# Nanobody substitutions at the interface with a DUF1934 protein

The target was a DUF1934 domain-containing protein from Veillonellaceae.

Target sequence: MLKPVVVKIHSIQQDEIGKKTEFELVSTGTAHVQGDTQYIRYDERMMSEMDGVNTLVKVFPDQSISLVRTGKIHQHHDFRKGQEEDSIYALEDGDFQLHTKVYECQVDMQDGIGTIHLEYNLSLEGMFYNYTKLTITVQEDRA

Starting nanobody, numbered sequentially: EVQLVESGGGVVQPGGSLRLSCVASRIPYSFGLIAWYRQTPGNQRDWLATIGASGVSRYADSVKGRFTVSRDNAKNTVYLQMNSLRPEDTALYYCRDIINLYWGQGTLVTVSS

Computed backbone of the complex, before any changes:
């Protein structure tokens, strides 16, 4: 059964010239468990220019996660501590192949509730670099 | 909320030059990977150039050698210098933040005698 949740996202980012930015997003969504996998789904409504983007976080028993965004963008990232991989950042007018290097993937999630902490680089060879510390906190929506 | 605003469009004669600007209105968020596109009526937007925060840039073959993208990070501004303009360069010019998915509103460039 889908459990209503509040999802809080806190992001601290640093680009290739050392500029730091920080933002926080609070959204409502749903959580459920199927088998050993936890699923958290939310819309990015708090940033009104991002309407039409739905985010699914899959949490696997091996402490890895997948983050899938659909709608106006199409994005799929897999996160596991120490992993490097290419992913596709699909836009309506073309695709970008981005490289991800994951330094931390700490998962403290039970029954779709808890906290995920990620530290990773996202880069496009020679063009773009962004180091991100990302915390996702999922709490039951009891209102 | 973030807005990208293009400016600098106008009317020029063939062989002339224009410099377009793209300004981000909101801090703090990363203004790291910005591209320029153009569009004529009834057609898809064509990619022209892309620039990263460090200044590394790439260009479409159609504009290489004539257009130069640059940036001023203190002002959160990206520029497109357009030289040796041709009537075929007449279009609505857009900037886009590739990472954060924002488009600007466009600025019109008309090249005619």
């Amino acid at each position: 059964m889908l459990k209503p949740v509040v999802v809080k996202i806190h992001s601290i980012q640093q680009d290739e010239i050392g500029k730091k930015t920080e933002f926080e997003l609070v959204s409502t969504g749903t959580a459920h468990v199927q088998g050993d996998t936890q699923y958290i789904r939310y819309d990015e409504r708090m940033m009104s220019e991002m309407d039409g983007v739905n985010t699914l976080v899959k949490v696997f028993p091996d402490q890895s996660i997948s983050l899938v965004r659909t709608g106006k963008i199409h994005q799929h990232h897999d996160f596991r501590k120490g992993q490097e991989e290419d992913s596709i950042y699909a836009l309506e007018d073309g695709d970008f192949q981005l490289h991800t290097k994951v330094y931390e993937c700490q998962v403290d999630m039970q029954d779709g509730i808890g906290t995920i902490h990620l530290e990773y680089n996202l880069s496009l060879e020679g063009m773009f670099y962004n180091y991100t510390k990302l915390t996702i906190t999922v709490q039951e929506d009891r209102a | 909320e973030v807005q990208l605003v293009e400016s600098g469009g106008g009317v020029v004669q063939p062989g002339g030059s224009l410099r377009l600007s793209c300004v981000a209105s909101r801090i703090p968020y990363s203004f790291g990977l910005i591209a320029w596109y153009r569009q004529t009526p009834g057609n898809q937007r064509d990619w022209l150039a892309t620039i990263g925060a460090s200044g590394v840039s790439r260009y479409a073959d159609s504009v290489k050698g004539r257009f130069t993208v640059s940036r001023d990070n203190a002002k959160n501004t990206v520029y497109l210098q357009m030289n040796s303009l041709r009537p075929e360069d007449t279009a609505l010019y857009y900037c886009r933040d590739i990472i954060n998915l924002y488009w600007g509103q466009g600025t019109l460039v008309t090249v005619s005698s």

All structures and binding effects described here were predicted computationally, not measured.

## CDR2 and the neighbouring loops

The first mutant carried Ser57→Thr in CDR2, where the serine only grazed target Met127. It was predicted to bind about as tightly as the starting nanobody, which remained the working design. Threonine made the same marginal contact, so its extra methyl group apparently added little.

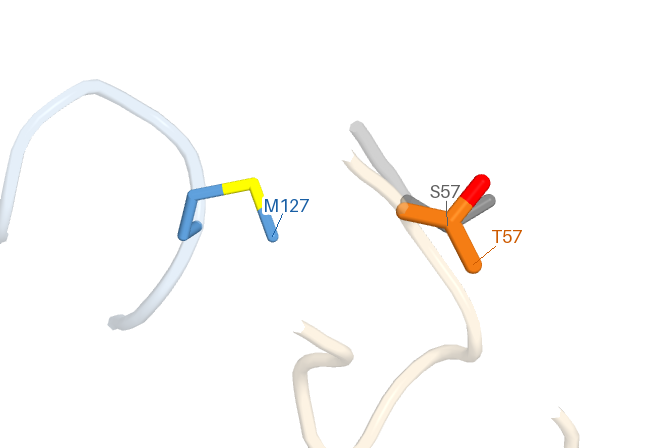
Ser57→Thr beside target Met127, with the old side chain in gray, the new one in orange and target residues in blue. Here and below, any dashes link polar atoms that lie close in one sampled model; the text follows the consensus of the predictions, so the two can differ.

Ala53→Phe was combined with Leu101→Phe. Ala53 had rested against target Glu16 and Ile17, with a backbone hydrogen bond to Glu16, while Leu101 in CDR3 lay against target Met50, Ile73, Tyr89 and Leu91. Versus the working design, this mutant was computed to be the weaker binder. It could not be placed reliably on the target, perhaps because one or both rings crowded the interface.

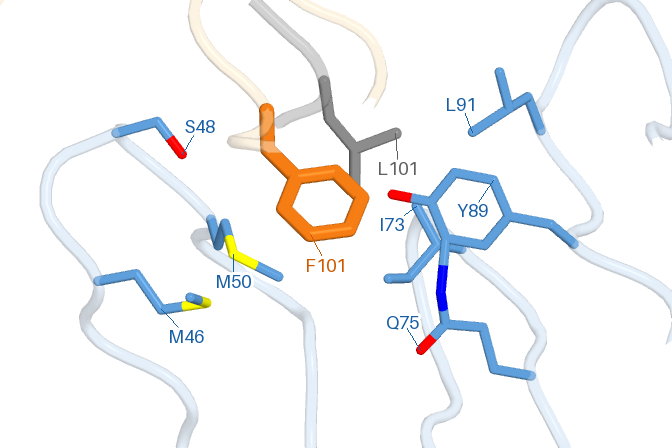
Leu101→Phe among target Met50, Ile73, Tyr89 and Leu91.

Tyr29→Ile replaced a CDR1 residue that brushed target Lys19 and Thr21. The mutant was expected to lose affinity. No dependable complex emerged, and the tyrosine's faint contacts did not explain why.

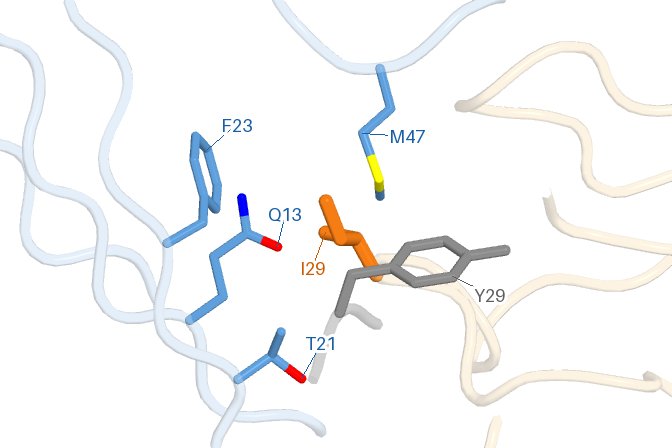
Tyr29→Ile near target Gln13, Thr21 and Phe23.

Arg58→Pro and Tyr102→Asp removed side chains that lay against target Met127 and Glu49, respectively. Together they were predicted to make binding far less tight. The binding mode was unresolved. Proline may have distorted the nanobody strand, or aspartate may have been repelled by target Glu49.

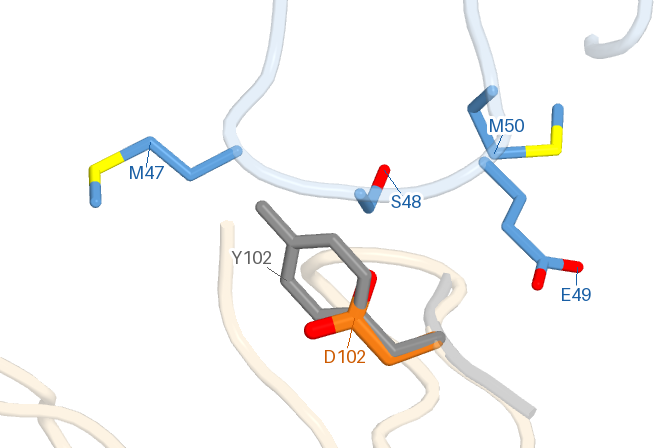
Tyr102→Asp beside target Ser48, Glu49 and Met50.

## The hydrophobic patch from target Tyr89 to Phe128

Arg58→Lys exchanged one basic residue for another at the contact with target Met127. Versus the working design, the mutant was modelled as an equally good binder. Lysine also leaned on Met127, suggesting that arginine's guanidinium group supplied nothing special.

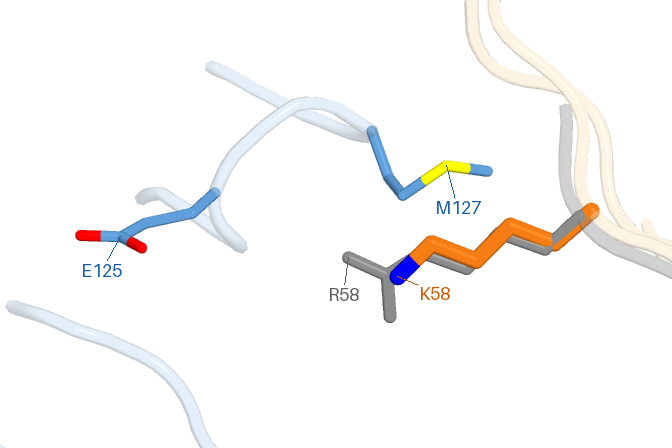
Arg58→Lys near target Glu125 and Met127.

Gly32→Ser added a side chain where CDR1 just reached target Phe128. The mutant was expected to keep roughly the same affinity and was not retained. Serine contacted Phe128 and hydrogen-bonded to target Asp15, but an exposed hydrogen bond may earn little when it merely replaces bonds to water.

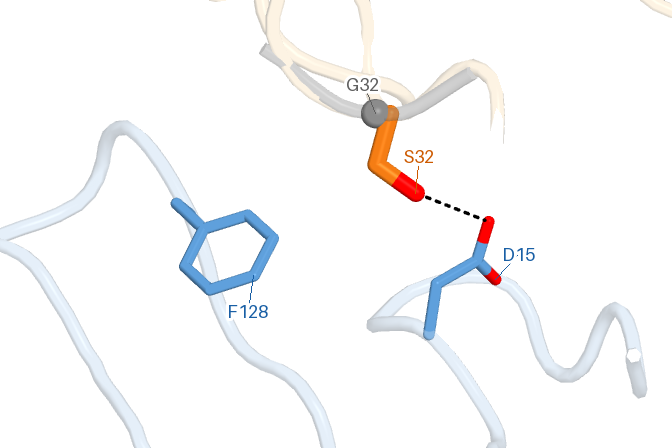
Gly32→Ser with target Asp15 and Phe128.

Ile98→Trp was paired with Leu101→Phe. Ile98 had touched target Phe96, and Leu101 the cluster of target Met50, Ile73, Tyr89 and Leu91. The mutant was predicted to bind about as tightly as the working design, which stayed unchanged. Trp98 covered target Leu91 and Phe96 and made a backbone hydrogen bond to Tyr89, while Phe101 met target Ile73, Gln75 and Tyr89. However, nanobody Arg96 lost its salt bridge to target Asp93, and Ile99 its backbone bond to target Tyr89, so gains and losses may have cancelled. The tolerance of Phe101 here cast suspicion on Phe53 in the earlier pair, without proving it responsible.

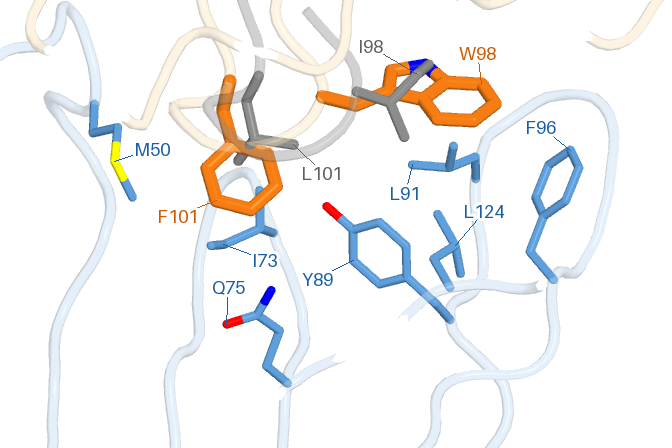
Ile98→Trp and Leu101→Phe against target Ile73, Tyr89, Leu91 and Phe96.

Arg58→Glu reversed the charge of the side chain lying on target Met127. Versus the working design, this mutant was computed to be a much stronger binder, and it became the new working design. Glutamate kept the Met127 contact, and the differences appeared elsewhere. Nanobody Tyr29 settled on target Phe23, and Ser30 lay against target Tyr129 with a backbone hydrogen bond to it. Leu33 left target Phe128, and Ala53 left target Glu16. Better seating of CDR1 may have underlain the gain, but the local contacts did not explain why an acid promoted it, particularly with target Glu125 nearby.

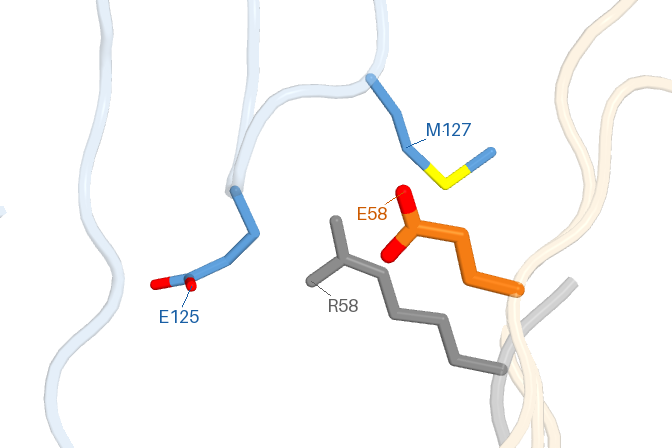
Arg58→Glu near target Glu125 and Met127.

## CDR3 and its supporting contacts

Val56→Phe was combined with Ile99→Phe. Val56 had skimmed target Met127, while Ile99 touched target Leu124 and Tyr129 and made a backbone hydrogen bond to Tyr89. The mutant was expected to lose a great deal of affinity. Phe56 lay on Met127 and Phe99 reached further, to target Leu98 and Leu122, but the Tyr89 bond disappeared. So did the contact of Tyr29 with target Phe23 and the backbone bonds of Ser30 to target Thr21 and Tyr129. The added bulk had probably levered CDR1 out of place.

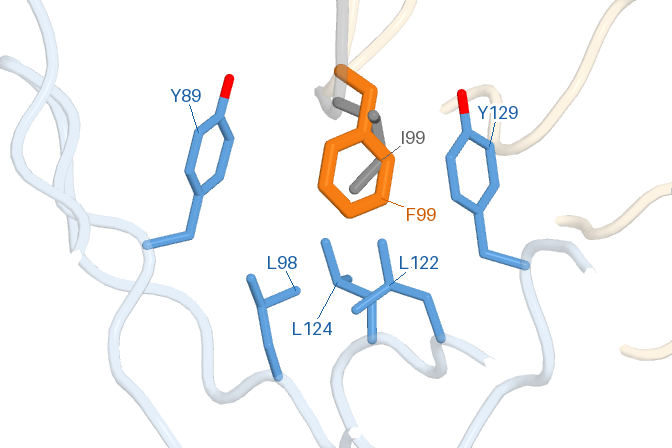
Ile99→Phe among target Tyr89, Leu98, Leu122, Leu124 and Tyr129.

Glu58→Lys and Leu101→Asp altered the residues touching target Met127 and the target's Met50, Ile73 and Leu91 cluster, respectively. The mutant was predicted to bind far less tightly than the working design. The nanobody shifted, Lys58 touched target Phe96 and Met127, and Asp101 retained only Ile73. Ala53 regained its bond to target Glu16, while Ser30 lost its hold on target Thr21 and Tyr129. This partly resembled the starting arrangement, as would fit the return of a basic residue at 58. A charge beside hydrophobic side chains may have added a penalty at 101.

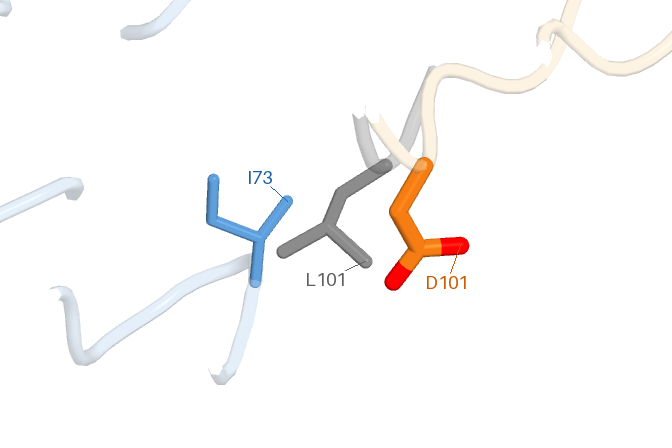
Leu101→Asp beside target Ile73, with the earlier nanobody laid onto the new pose.

Ile51→Met accompanied Asn100→Trp. Ile51 had scarcely reached target Met127, whereas Asn100 hydrogen-bonded to target Tyr129. Versus the working design, the mutant was modelled as a much weaker binder. No credible complex was obtained. Replacing a small hydrogen-bonding residue with an indole was a plausible cause, although Met51 could also have disturbed CDR2.

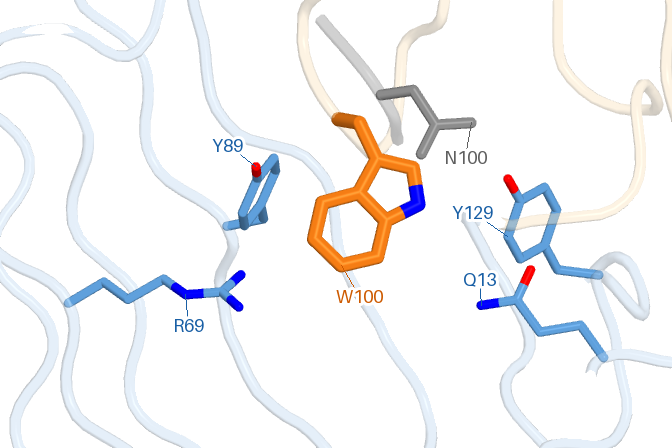
Asn100→Trp near target Gln13, Arg69, Tyr89 and Tyr129.

## CDR1 and CDR3 around target Leu124 and Tyr129

Leu33→Ile was made with Ile34→Val. Leu33 had lain on target Met127 and Tyr129, and Ile34 had no persistent target contact. The mutant was expected to gain affinity and became the working design. Ile33 kept both contacts and added target Leu124, while Val34 stayed clear of the target. Nanobody Ser30 exchanged its backbone bond to target Thr21 for hydrogen bonds to Gln13 and Asn130. The β-branched isoleucine may have fitted the patch better, or the smaller valine may have let CDR1 settle.

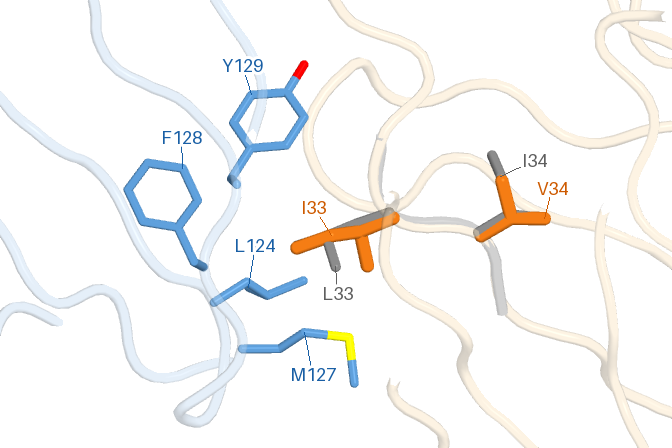
Leu33→Ile and Ile34→Val near target Leu124, Met127, Phe128 and Tyr129.

Leu101→Ile was paired with Tyr102→Gly. Leu101 had touched target Glu49, Met50, Ile73 and Leu91, and Tyr102 also met Glu49. Binding was predicted to be far less tight than for the working design. The mutant had no well-defined placement. Glycine may have loosened the base of CDR3, and a contribution from the altered branching at 101 could not be excluded.

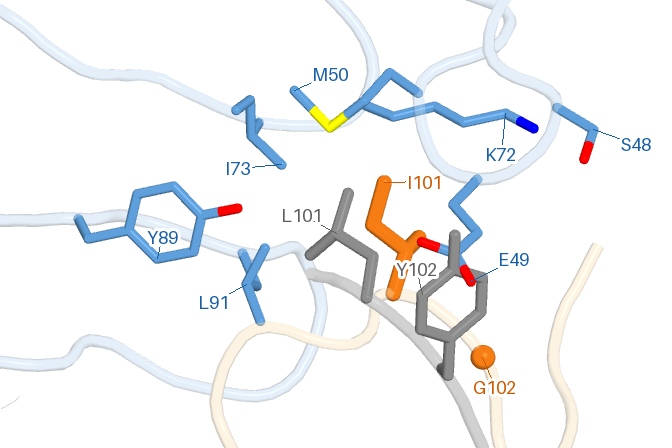
Leu101→Ile and Tyr102→Gly near target Glu49, Met50, Ile73 and Leu91.

Ile99→Val was combined with Leu101→Asn. Ile99 had lain against target Leu124 and Tyr129, with its backbone bonded to Tyr89, and Leu101 against target Glu49, Met50, Ile73 and Leu91. Versus the working design, the mutant was computed to be the stronger binder, and both substitutions were carried forward. Val99 preserved the isoleucine's contacts, while Asn101 kept Leu91 and hydrogen-bonded to target Glu92. Nanobody Arg96 gained a salt bridge to Glu92, Pro28 met target Phe23, and Asn76 bonded to target Lys19. A neutral amide can donate a hydrogen bond to Glu92 where aspartate would be repelled, which may have mattered, although neither substitution was tested alone.

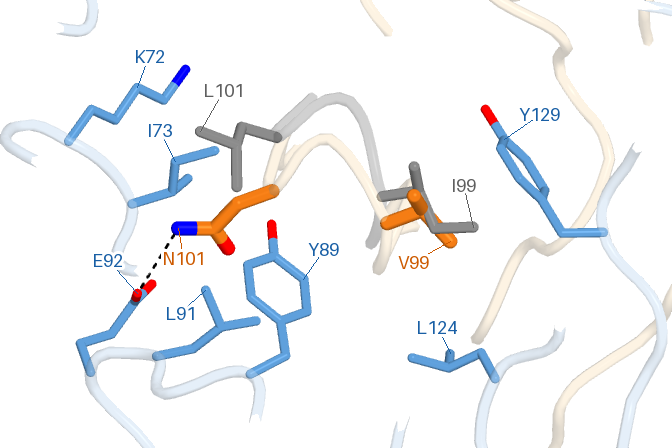
Ile99→Val and Leu101→Asn with target Tyr89, Leu91, Glu92, Leu124 and Tyr129.

Ile33→Phe was made with Tyr102→Trp. Ile33 had contacted target Leu124, Met127 and Tyr129, while Tyr102 no longer touched the target consistently. The mutant was expected to suffer a large loss of affinity. Its position on the target was uncertain. A ring at 33 may have overfilled a site suited to aliphatic residues, though every mutant altering Tyr102 had also fared poorly.

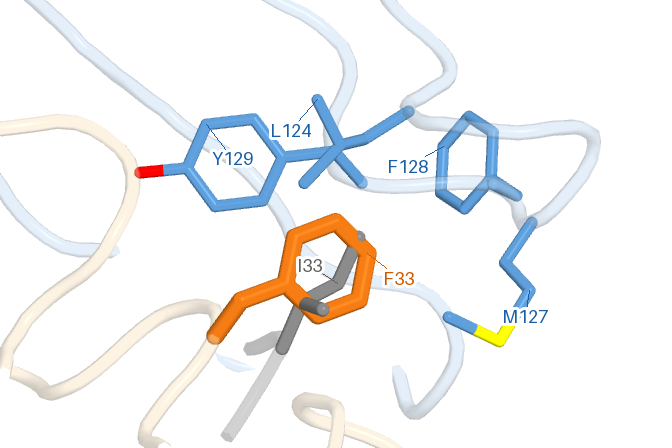
Ile33→Phe beside target Leu124, Met127, Phe128 and Tyr129.

Gly52→Lys introduced a long, charged side chain where CDR2 passed lightly over target Met127. Taken alone, it was predicted to make the nanobody bind far less tightly. No convincing complex formed, suggesting that there was no room for lysine or that the loop needed glycine's backbone freedom.

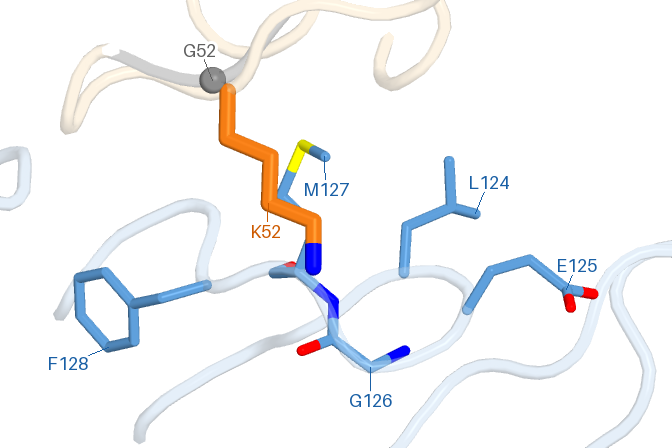
Gly52→Lys near target Leu124 to Phe128, with the mutant laid onto the earlier design's pose.

Val56→Met was paired with Val99→Trp. Val56 had grazed target Met127, and Val99 touched target Leu124 and Tyr129 while bonding to Tyr89 through its backbone. Versus the working design, the mutant was modelled as a much weaker binder. Met56 remained peripheral. Trp99 kept the Tyr89 bond and reached target Leu98 and Leu122, but left Leu124. Nanobody Pro28 lost target Phe23, and Ser30 lost its hydrogen bonding to target Gln13. As with Phe99, a large ring seemed to reach further at the expense of CDR1, although position 56 had changed in both mutants.

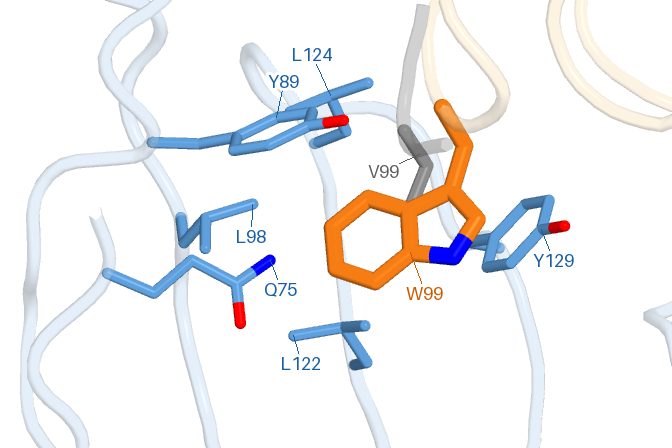
Val99→Trp among target Tyr89, Leu98, Leu122, Leu124 and Tyr129.

## The interface as a whole

The best design carried Leu33→Ile, Ile34→Val, Arg58→Glu, Ile99→Val and Leu101→Asn. Its interface was modelled with confidence, and it was predicted to bind far more strongly than the starting nanobody.

Final sequence: EVQLVESGGGVVQPGGSLRLSCVASRIPYSFGIVAWYRQTPGNQRDWLATIGASGVSEYADSVKGRFTVSRDNAKNTVYLQMNSLRPEDTALYYCRDIVNNYWGQGTLVTVSS

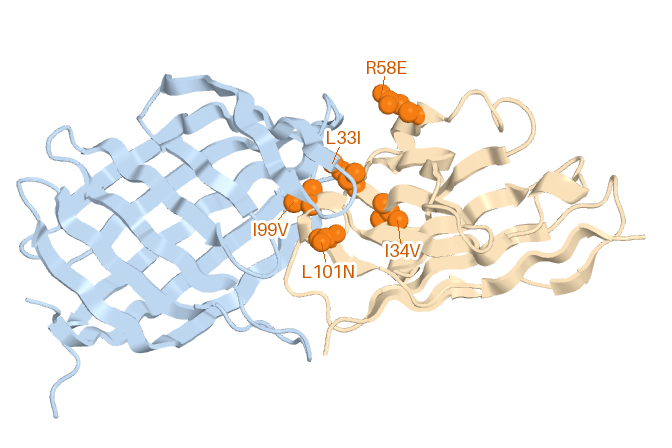
The final complex, with the target in pale blue, the nanobody in pale orange and side chains that differ from the start as orange spheres.

The predictions favored compact aliphatic side chains on the target's Phe96, Leu124, Met127 and Tyr129 patch, supplied by nanobody Ile33, Ile98 and Val99. Around it, they favored a closely seated CDR1, with Pro28 and Tyr29 on target Phe23 and Ser30 hydrogen-bonded to target Gln13, Tyr129 and Asn130. CDR3 was secured by the Val99 backbone at target Tyr89 and by Asn100 at target Tyr129. The target's acidic Glu92 and Asp93 loop suited a basic residue and neutral hydrogen-bond donors, namely Arg96, Asn101 and Trp103. Glutamate at nanobody position 58 gave the clearest single gain in predicted binding, apparently by an indirect route.

The predictions disfavored a basic residue at 58 and the replacement of Tyr29 by isoleucine or Gly52 by lysine. Aromatic rings at 33, 53, 99 or 100, aspartate at 101 and replacements of Tyr102 also appeared in mutants with weaker predicted binding, though always alongside another substitution. Overall, the models favored side chains that left CDR1 and CDR3 seated together over larger ones that added contacts at a single site.